Interviewer: An isoleucine on a target loop lies against the nanobody's CDR1 and CDR2. The target is a PglD N-terminal domain-containing protein from Cyclobacterium, possibly just one domain of it.

Its sequence is: MVIAGAGGHALEVLDVLISKNMASGVLFYDDLSTNTYFQETYPVVKNKEELKLRFEEDPHFIIGVGDCKARRYFHELFESLGGIHLAIHAKSSIVSDFAQLNQTDVFNFCFIGSNVVSGKGTMINSGSQVHHEVQIGQFSNINPGVQLIGKCHIGDNCSIGTGAIVLPKIKIGNNVTVGAGTVVTKDVPDNCTLVGVPGKVIKIA

The starting nanobody is: QLQLVESGGGLVQAGGSMRLSCAASRNFIIYYMGWHRQAPGKQRELVAKIYSKSPHYADSVKGRFTISRDNTKNTVYLQMNSLKVEDTAVYYCAALKDGGDKEYWGQGTQVTVSS

Here is the predicted structure of the unmutated complex.
Amino acid sequence: MVIAGAGGHALEVLDVLISKNMASGVLFYDDLSTNTYFQETYPVVKNKEELKLRFEEDPHFIIGVGDCKARRYFHELFESLGGIHLAIHAKSSIVSDFAQLNQTDVFNFCFIGSNVVSGKGTMINSGSQVHHEVQIGQFSNINPGVQLIGKCHIGDNCSIGTGAIVLPKIKIGNNVTVGAGTVVTKDVPDNCTLVGVPGKVIKIA
Amino acid sequence: QLQLVESGGGLVQAGGSMRLSCAASRNFIIYYMGWHRQAPGKQRELVAKIYSKSPHYADSVKGRFTISRDNTKNTVYLQMNSLKVEDTAVYYCAALKDGGDKEYWGQGTQVTVSS
């Protein structure tokens, strides 16, 4: 199994895999790394030709980077080289049987409620709560300790900052950045950044 | 619990076609569904896998085999064309819930390709 990236987020992915007894034979891809091994144990592949050969043996990969654009880049690159994108769900998280998480990573101590839907490449980071009927788009980052309250909607390519709260039924568009600790009390249009309590738009891209 | 039942295996001449089916006991919308095969004396190998509408194929079968799914019938298919003697194996249906760590397997169906 290949982990896309060998930086800080890849450490957290590795820890989840170890806790699930899935770390045997794992290797990392990072074409910018100077290291031959990750955590002194796991080989680092540095070129696409070798990666393609490794995918002929075992096509499975997990994304090991946190940035939304980097996650999309690796998903598209690795699938083009013959990879199969797998999501991971940490053992400490509770994921409803009625949730439909499409290639979405779920890290430690999360709660994922009934009828939650998420799109490909989305990440729900540690300690976050996603309540009933929440919808999340593709390649969005739900950073640590976020609370998404029932029936809210998050678009594609969003970054919801650490500890942010999104109130019930709020609709957040695409390409939105929500600052850490923000309380989102009103709908948010596409392509903006908001911060504060209550959340206010401070930048339009 | 997810239960898987394969059907459609048997004897076929080289160059022929065969379609395998795998019926699931419940919907598999959030599952990776796949086919593996094991020839005598060899390790089990991935043949094809599908998640949503995105298929993946082993190089040895690419262009000859097609995996598809029908979510309304809870069934996944493997259409095998231009069969070769080396395709002779027991074929297994497999399912993995996205984000899960438990794989579900069918009992297998024999495919024999005669020259």

How should we read the variants?

Designer: Every structure and outcome here is computed, and none has been tested experimentally. Numbering runs sequentially along each chain, with no antibody scheme. Edits are always in the binder, and each variant is compared with the best design so far.

Interviewer: What does Asp98→Pro do in CDR3?

Designer: Predicted binding is far weaker. Asp98 hydrogen-bonds to the backbone of target Ala87 and Gln103 and rests against Gln103. With proline, no reliable binding pose emerges, perhaps because its side chain cannot make those bonds and constrains the loop.

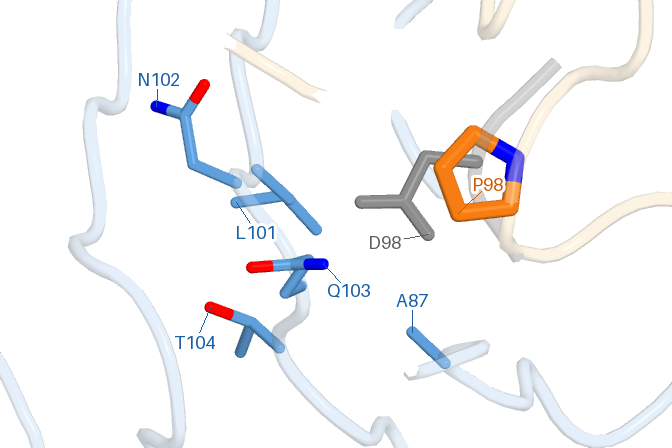
Asp98→Pro is overlaid on the earlier pose near target Ala87 and Gln103, with the old side chain gray, the new one orange and target residues blue. These views use one predicted model apiece and draw its polar contacts as dashes; some don't hold up in repeat predictions, and the text doesn't count them.

Interviewer: And its neighbor, Gly99→Leu?

Designer: It is predicted to be strongly deleterious. Gly99 only brushes target Lys20, Ala87 and His89, and leucine leaves the binder's placement uncertain. A residue can apparently matter even when it makes little contact.

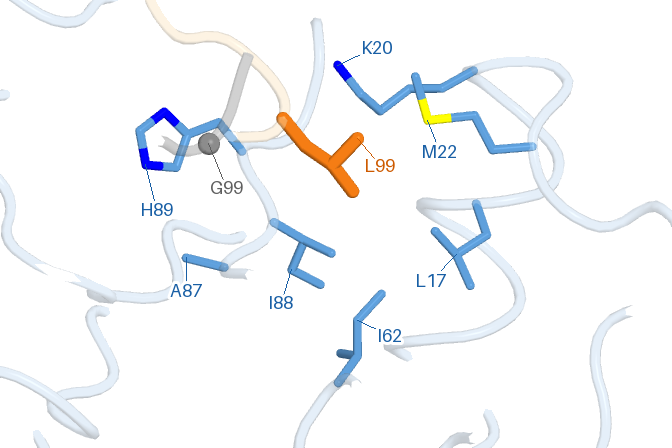
Gly99→Leu is shown with target Lys20, Ala87 and His89.

Interviewer: What about Tyr32→Phe in CDR1?

Designer: It underperforms badly in silico. Tyr32 lies against target Ile84, that loop isoleucine, and Leu86, and hydrogen-bonds to the backbone of target His85. Phenylalanine lacks only the hydroxyl yet gives no dependable pose, suggesting that a ring here needs its polar anchor.

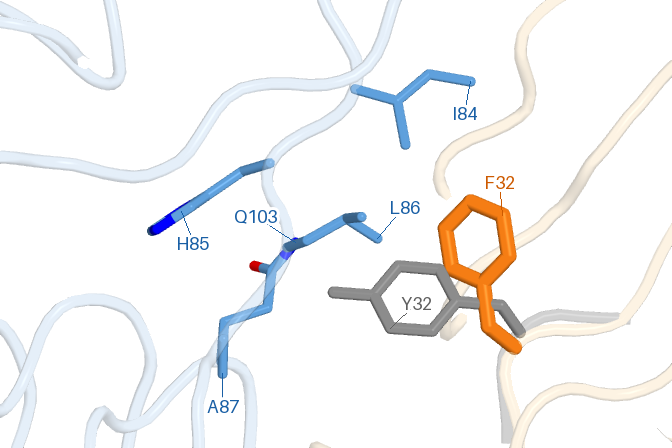
Tyr32→Phe is overlaid on the earlier pose beside target Ile84, His85 and Leu86.

Interviewer: How does Gly99→Val fare?

Designer: Predicted binding is much weaker. Glycine's light touch near target Ala87 gives way to an unsettled complex. Valine is smaller than leucine, but branches right beside the backbone and may still crowd the loop.

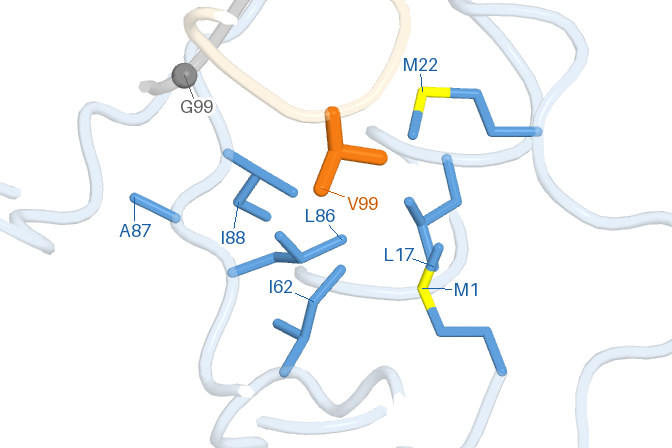
Gly99→Val is overlaid on the earlier pose near target Leu86, Ala87 and Ile88.

Interviewer: And Gly99→Arg?

Designer: This too is predicted to be highly deleterious. No convincing pose remains, so a flexible, charged side chain seems no better suited to glycine's spot by target Ala87 than the hydrophobic ones.

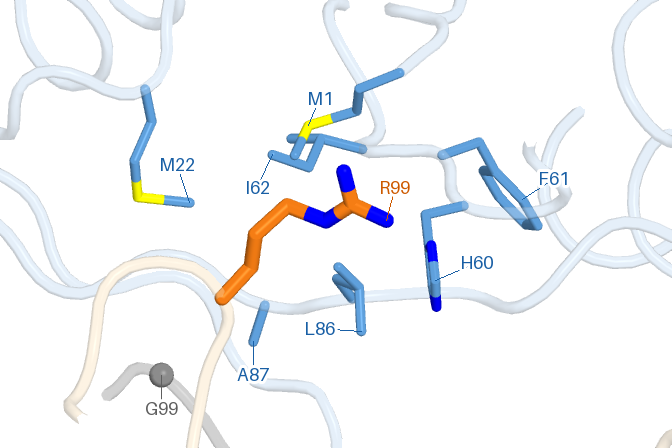
Gly99→Arg is overlaid on the earlier pose near target Met22, Ile62 and Ala87.

Interviewer: What happens with Tyr32→Arg?

Designer: It underperforms by a wide margin in silico, and the binder cannot be placed reliably. Replacing the ring against target Ile84 and Leu86 with a charged group is plausibly a poor match for those nonpolar side chains.

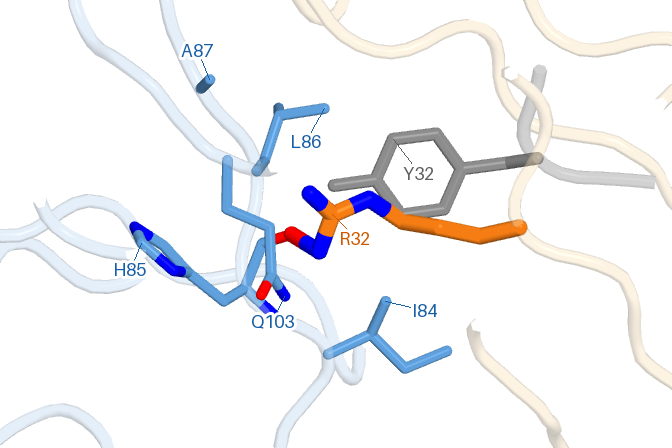
Tyr32→Arg is shown with target Ile84, His85 and Leu86.

Interviewer: And Gly99→Tyr?

Designer: Predicted binding is again far weaker, without a trustworthy pose. Aliphatic, charged and aromatic replacements all fare alike. I infer that the loop needs either glycine's small size beside target Ala87 or its unusual backbone freedom.

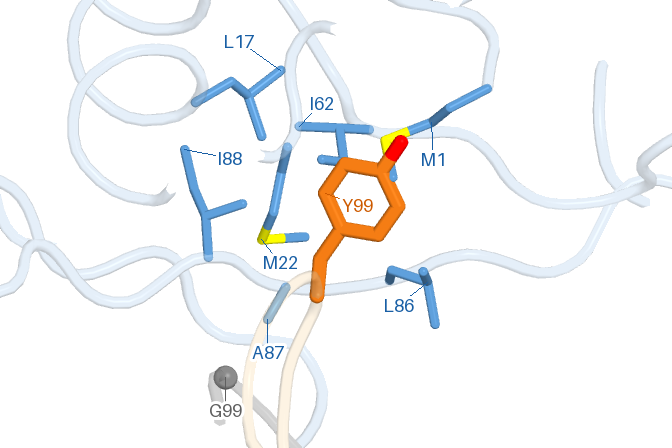
Gly99→Tyr is overlaid on the earlier pose near target Met22, Ala87 and Ile88.

Interviewer: What does Ser52→Asp do in CDR2?

Designer: It is predicted to be beneficial, and is carried forward. Neither the serine nor the aspartate holds a steady contact with the target at this stage, so the contacts do not explain the gain.

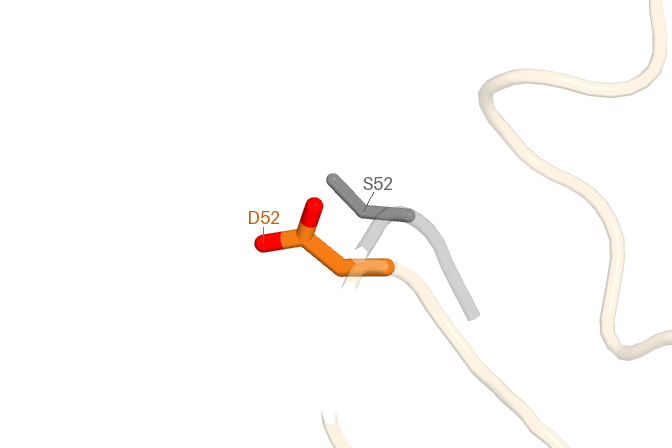
Ser52→Asp is shown with no target residue near enough to draw.

Interviewer: How about Asp101→Gly in CDR3?

Designer: Predicted binding is weaker, so Asp101 stays. Its salt bridge to target Lys20 disappears. Binder Ile29 gains packing against target Gln100, and binder Gly99 gains backbone hydrogen bonds to target Ala87 and His89, but these apparently do not offset the lost charge pair or a looser loop.

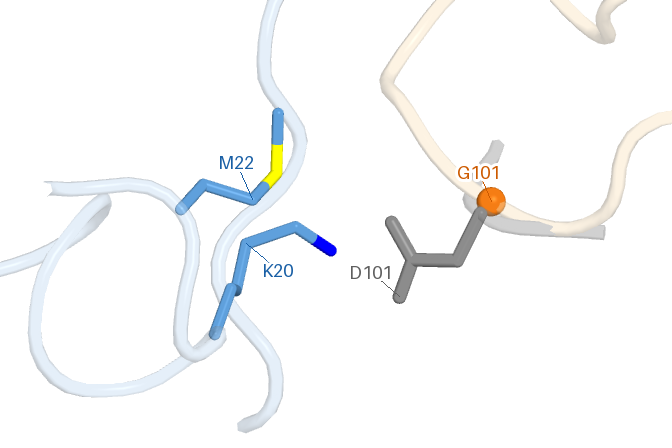
Asp101→Gly is shown with target Lys20 and Met22.

Interviewer: And Tyr51→Gln in CDR2?

Designer: It underperforms severely in silico. Tyr51 hydrogen-bonds to target Asn102 and leans on Gln103, whereas glutamine yields no clear pose. It can form hydrogen bonds too, but probably lacks the ring's reach and packing surface.

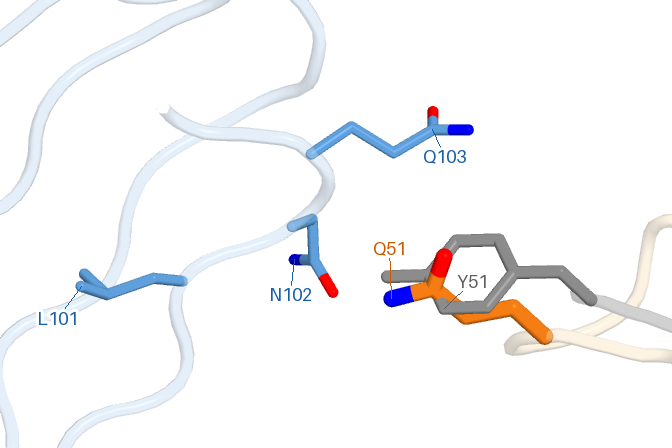
Tyr51→Gln is shown with target Leu101, Asn102 and Gln103.

Interviewer: What comes of Tyr32→Leu?

Designer: It outperforms the best design so far in silico and is kept alongside Asp52. Tyrosine's packing and its hydrogen bonds to target His85 and Gln103 go, and leucine only grazes target His60 and Ile84.

Contacts shift elsewhere too. Binder Ile30 now meets target Asn102, and binder Lys49 moves its packing from target Ile84 to Pro59 and His60. Binder Tyr51 loses its bond to target Asn102, and binder His56 leaves target Ile84. A compact nonpolar residue may permit a fit that phenylalanine and arginine do not, though those variants also lack Asp52.

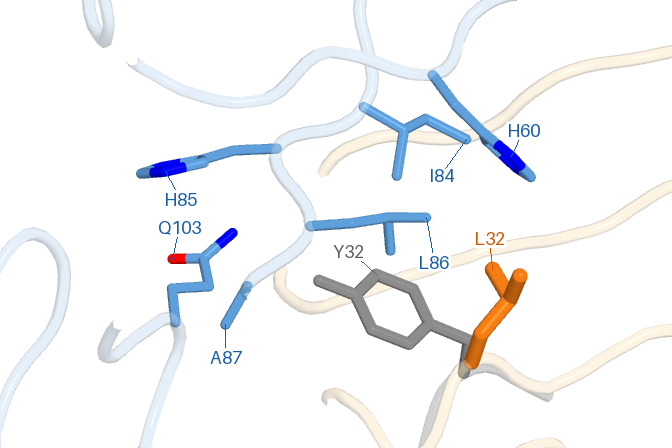
Tyr32→Leu is shown with target His60, Ile84, His85 and Gln103.

Interviewer: From there, what does Tyr51→Thr do?

Designer: It is predicted to be strongly deleterious. Tyr51 now lies across target Ile84, Leu86 and Gln103. Threonine is probably too short to cover that patch, and the complex has no dependable arrangement.

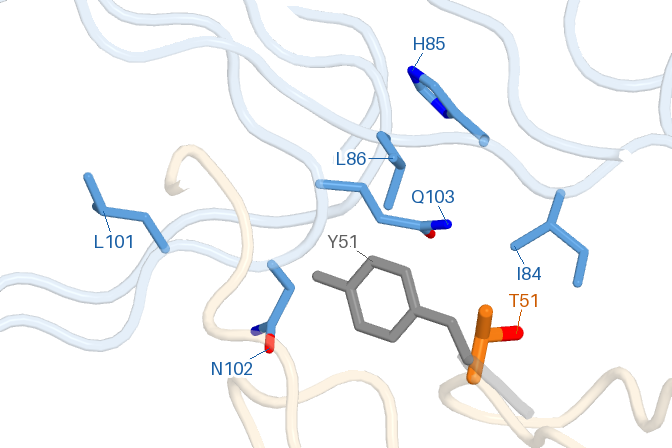
Tyr51→Thr is shown with target Ile84, Leu86 and Gln103.

Interviewer: And Ser54→Arg, also in CDR2?

Designer: Predicted binding is much weaker. Ser54 hydrogen-bonds to target Glu79 and sits against Ile84. Arginine packs against Glu79, forms a salt bridge with it, and bonds to the backbone of target Glu79 and Gly83. Binder Asp101 also regains its bridge to target Lys20. However, binder Asp52 loses a salt bridge to target Lys120 that the best design so far has. That loss may contribute, and added contacts clearly do not guarantee a better prediction.

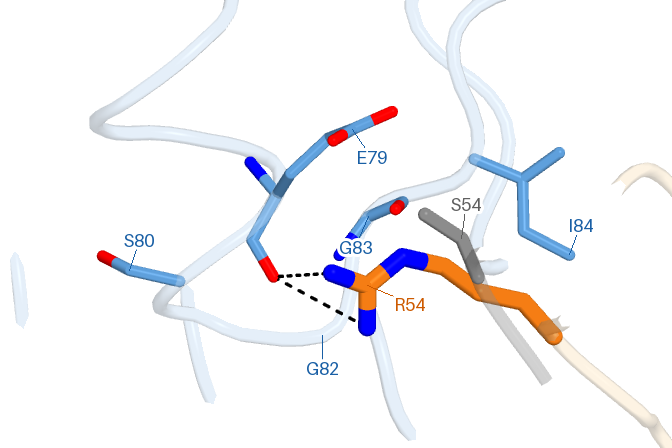
Ser54→Arg is shown with target Glu79, Gly83 and Ile84.

Interviewer: What about Tyr51→Phe?

Designer: It underperforms heavily in silico, with no reliable pose, despite keeping the ring that meets target Ile84, Leu86 and Gln103. The hydroxyl seems to matter, but Tyr51 shows no hydrogen bond to the target at this stage, so the contacts do not say why.

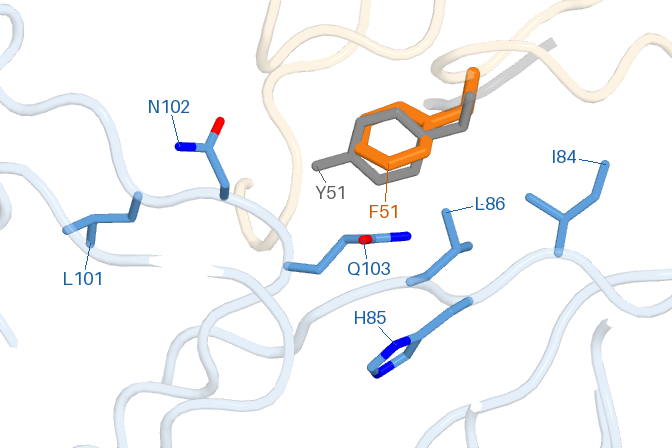
Tyr51→Phe is shown with target Ile84, Leu86 and Gln103.

Interviewer: How does Asp52→Tyr turn out?

Designer: Predicted binding is far weaker. Asp52 pairs with target Lys120, although it also lies near the like charge of target Glu79. Tyrosine leaves the pose uncertain, perhaps through its bulk and the loss of that pairing.

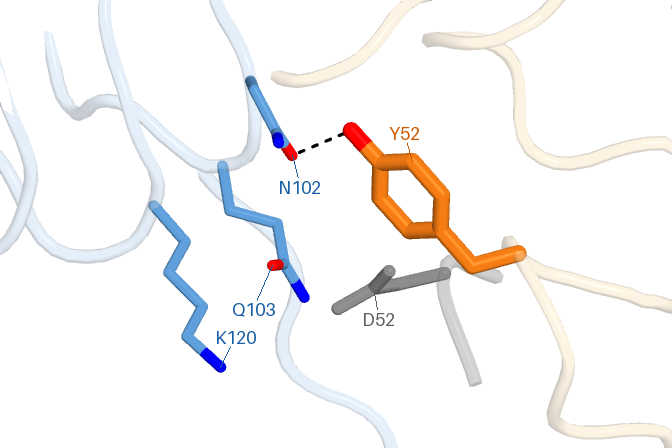
Asp52→Tyr is shown with target Asn102, Gln103 and Lys120.

Interviewer: And Tyr51→Trp?

Designer: It is predicted to be highly deleterious, with no settled pose. The larger ring may not fit against target Ile84, Leu86 and Gln103. Taken with glutamine, threonine and phenylalanine, this suggests a need for both tyrosine's shape and its hydroxyl.

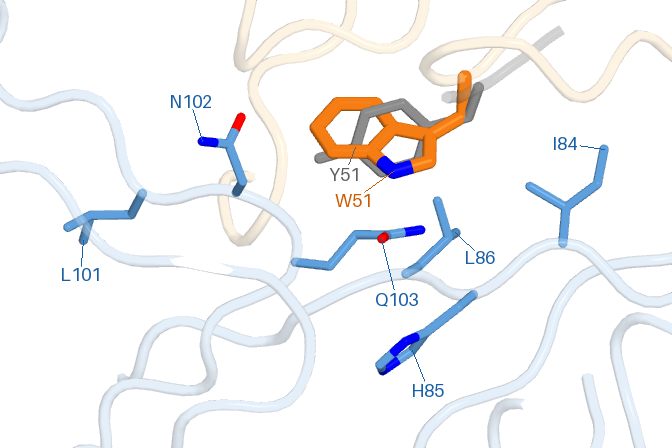
Tyr51→Trp is shown with target Ile84, Leu86 and Gln103.

Interviewer: What does Pro55→Ala do in CDR2?

Designer: Predicted binding is stronger, and the edit is kept. Both residues merely skim target Ile84, so the contacts offer no explanation. Removing proline's backbone constraint might let the loop settle more comfortably.

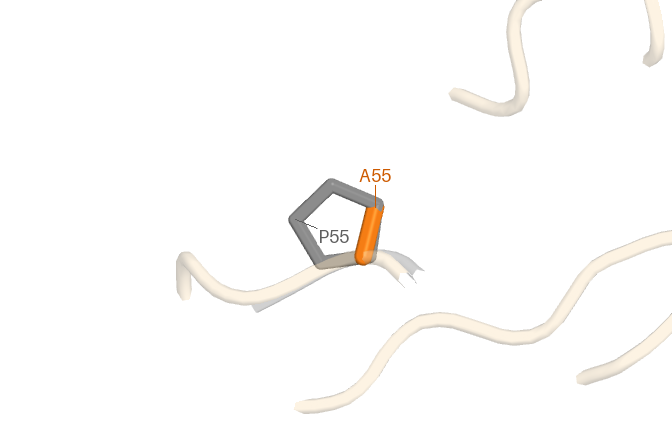
Pro55→Ala is shown with no target residue close enough to draw.

Interviewer: And next door, His56→Val?

Designer: It underperforms greatly in silico. Valine still rests on target Pro59, as histidine does, but binder Ile29 loses its packing against target Gln100, binder Asp52 its bridge to target Lys120, and binder Ser54 its bond to target Glu79. His56 may help position the wider interface.

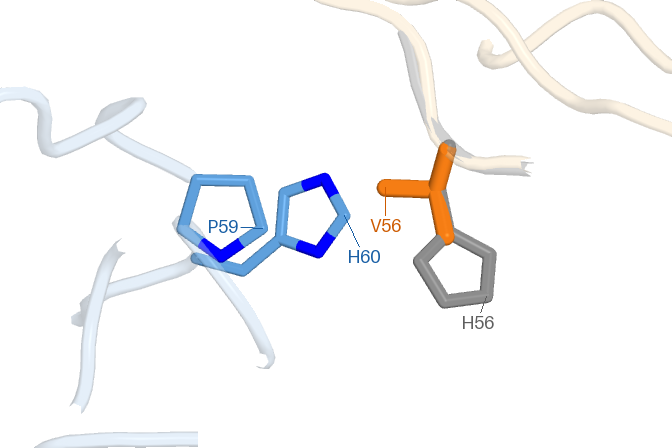
His56→Val is shown by target Pro59 and His60, with the old binder overlaid on the new pose.

Interviewer: Which design ranks highest overall?

Designer: The one combining Tyr32→Leu, Ser52→Asp and Pro55→Ala. It far outperforms the start in silico, and its interface is predicted with confidence.

Its sequence is: QLQLVESGGGLVQAGGSMRLSCAASRNFIIYLMGWHRQAPGKQRELVAKIYDKSAHYADSVKGRFTISRDNTKNTVYLQMNSLKVEDTAVYYCAALKDGGDKEYWGQGTQVTVSS

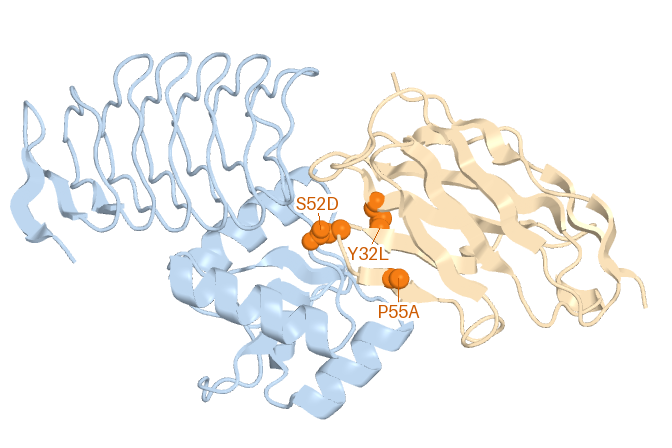
The final complex has the target in pale blue and the binder in pale orange, with side chains that differ from the start as orange spheres.

Interviewer: So what does this target want from a binder?

Designer: The predictions favor binder Tyr51 across target Ile84, Leu86 and Gln103, and binder Asp98 bonding to the backbone of target Ala87, with Gly99 following it in CDR3. In CDR2, they favor an acidic Asp52 for target Lys120, a small, polar Ser54 for target Glu79, and His56 against target Pro59. Binder Ile29 and Ile30 cover target Gln100, and binder Lys49 engages target Pro59 and His60, though no variant tests those positions.

Where the binder makes little final contact, the predictions prefer leucine at 32, alanine over proline at 55, and aspartate over glycine at 101. They argue against enlarging Gly99, replacing Tyr51 even with another aromatic, or introducing phenylalanine or arginine at 32, tyrosine at 52, arginine at 54, valine at 56 or proline at 98.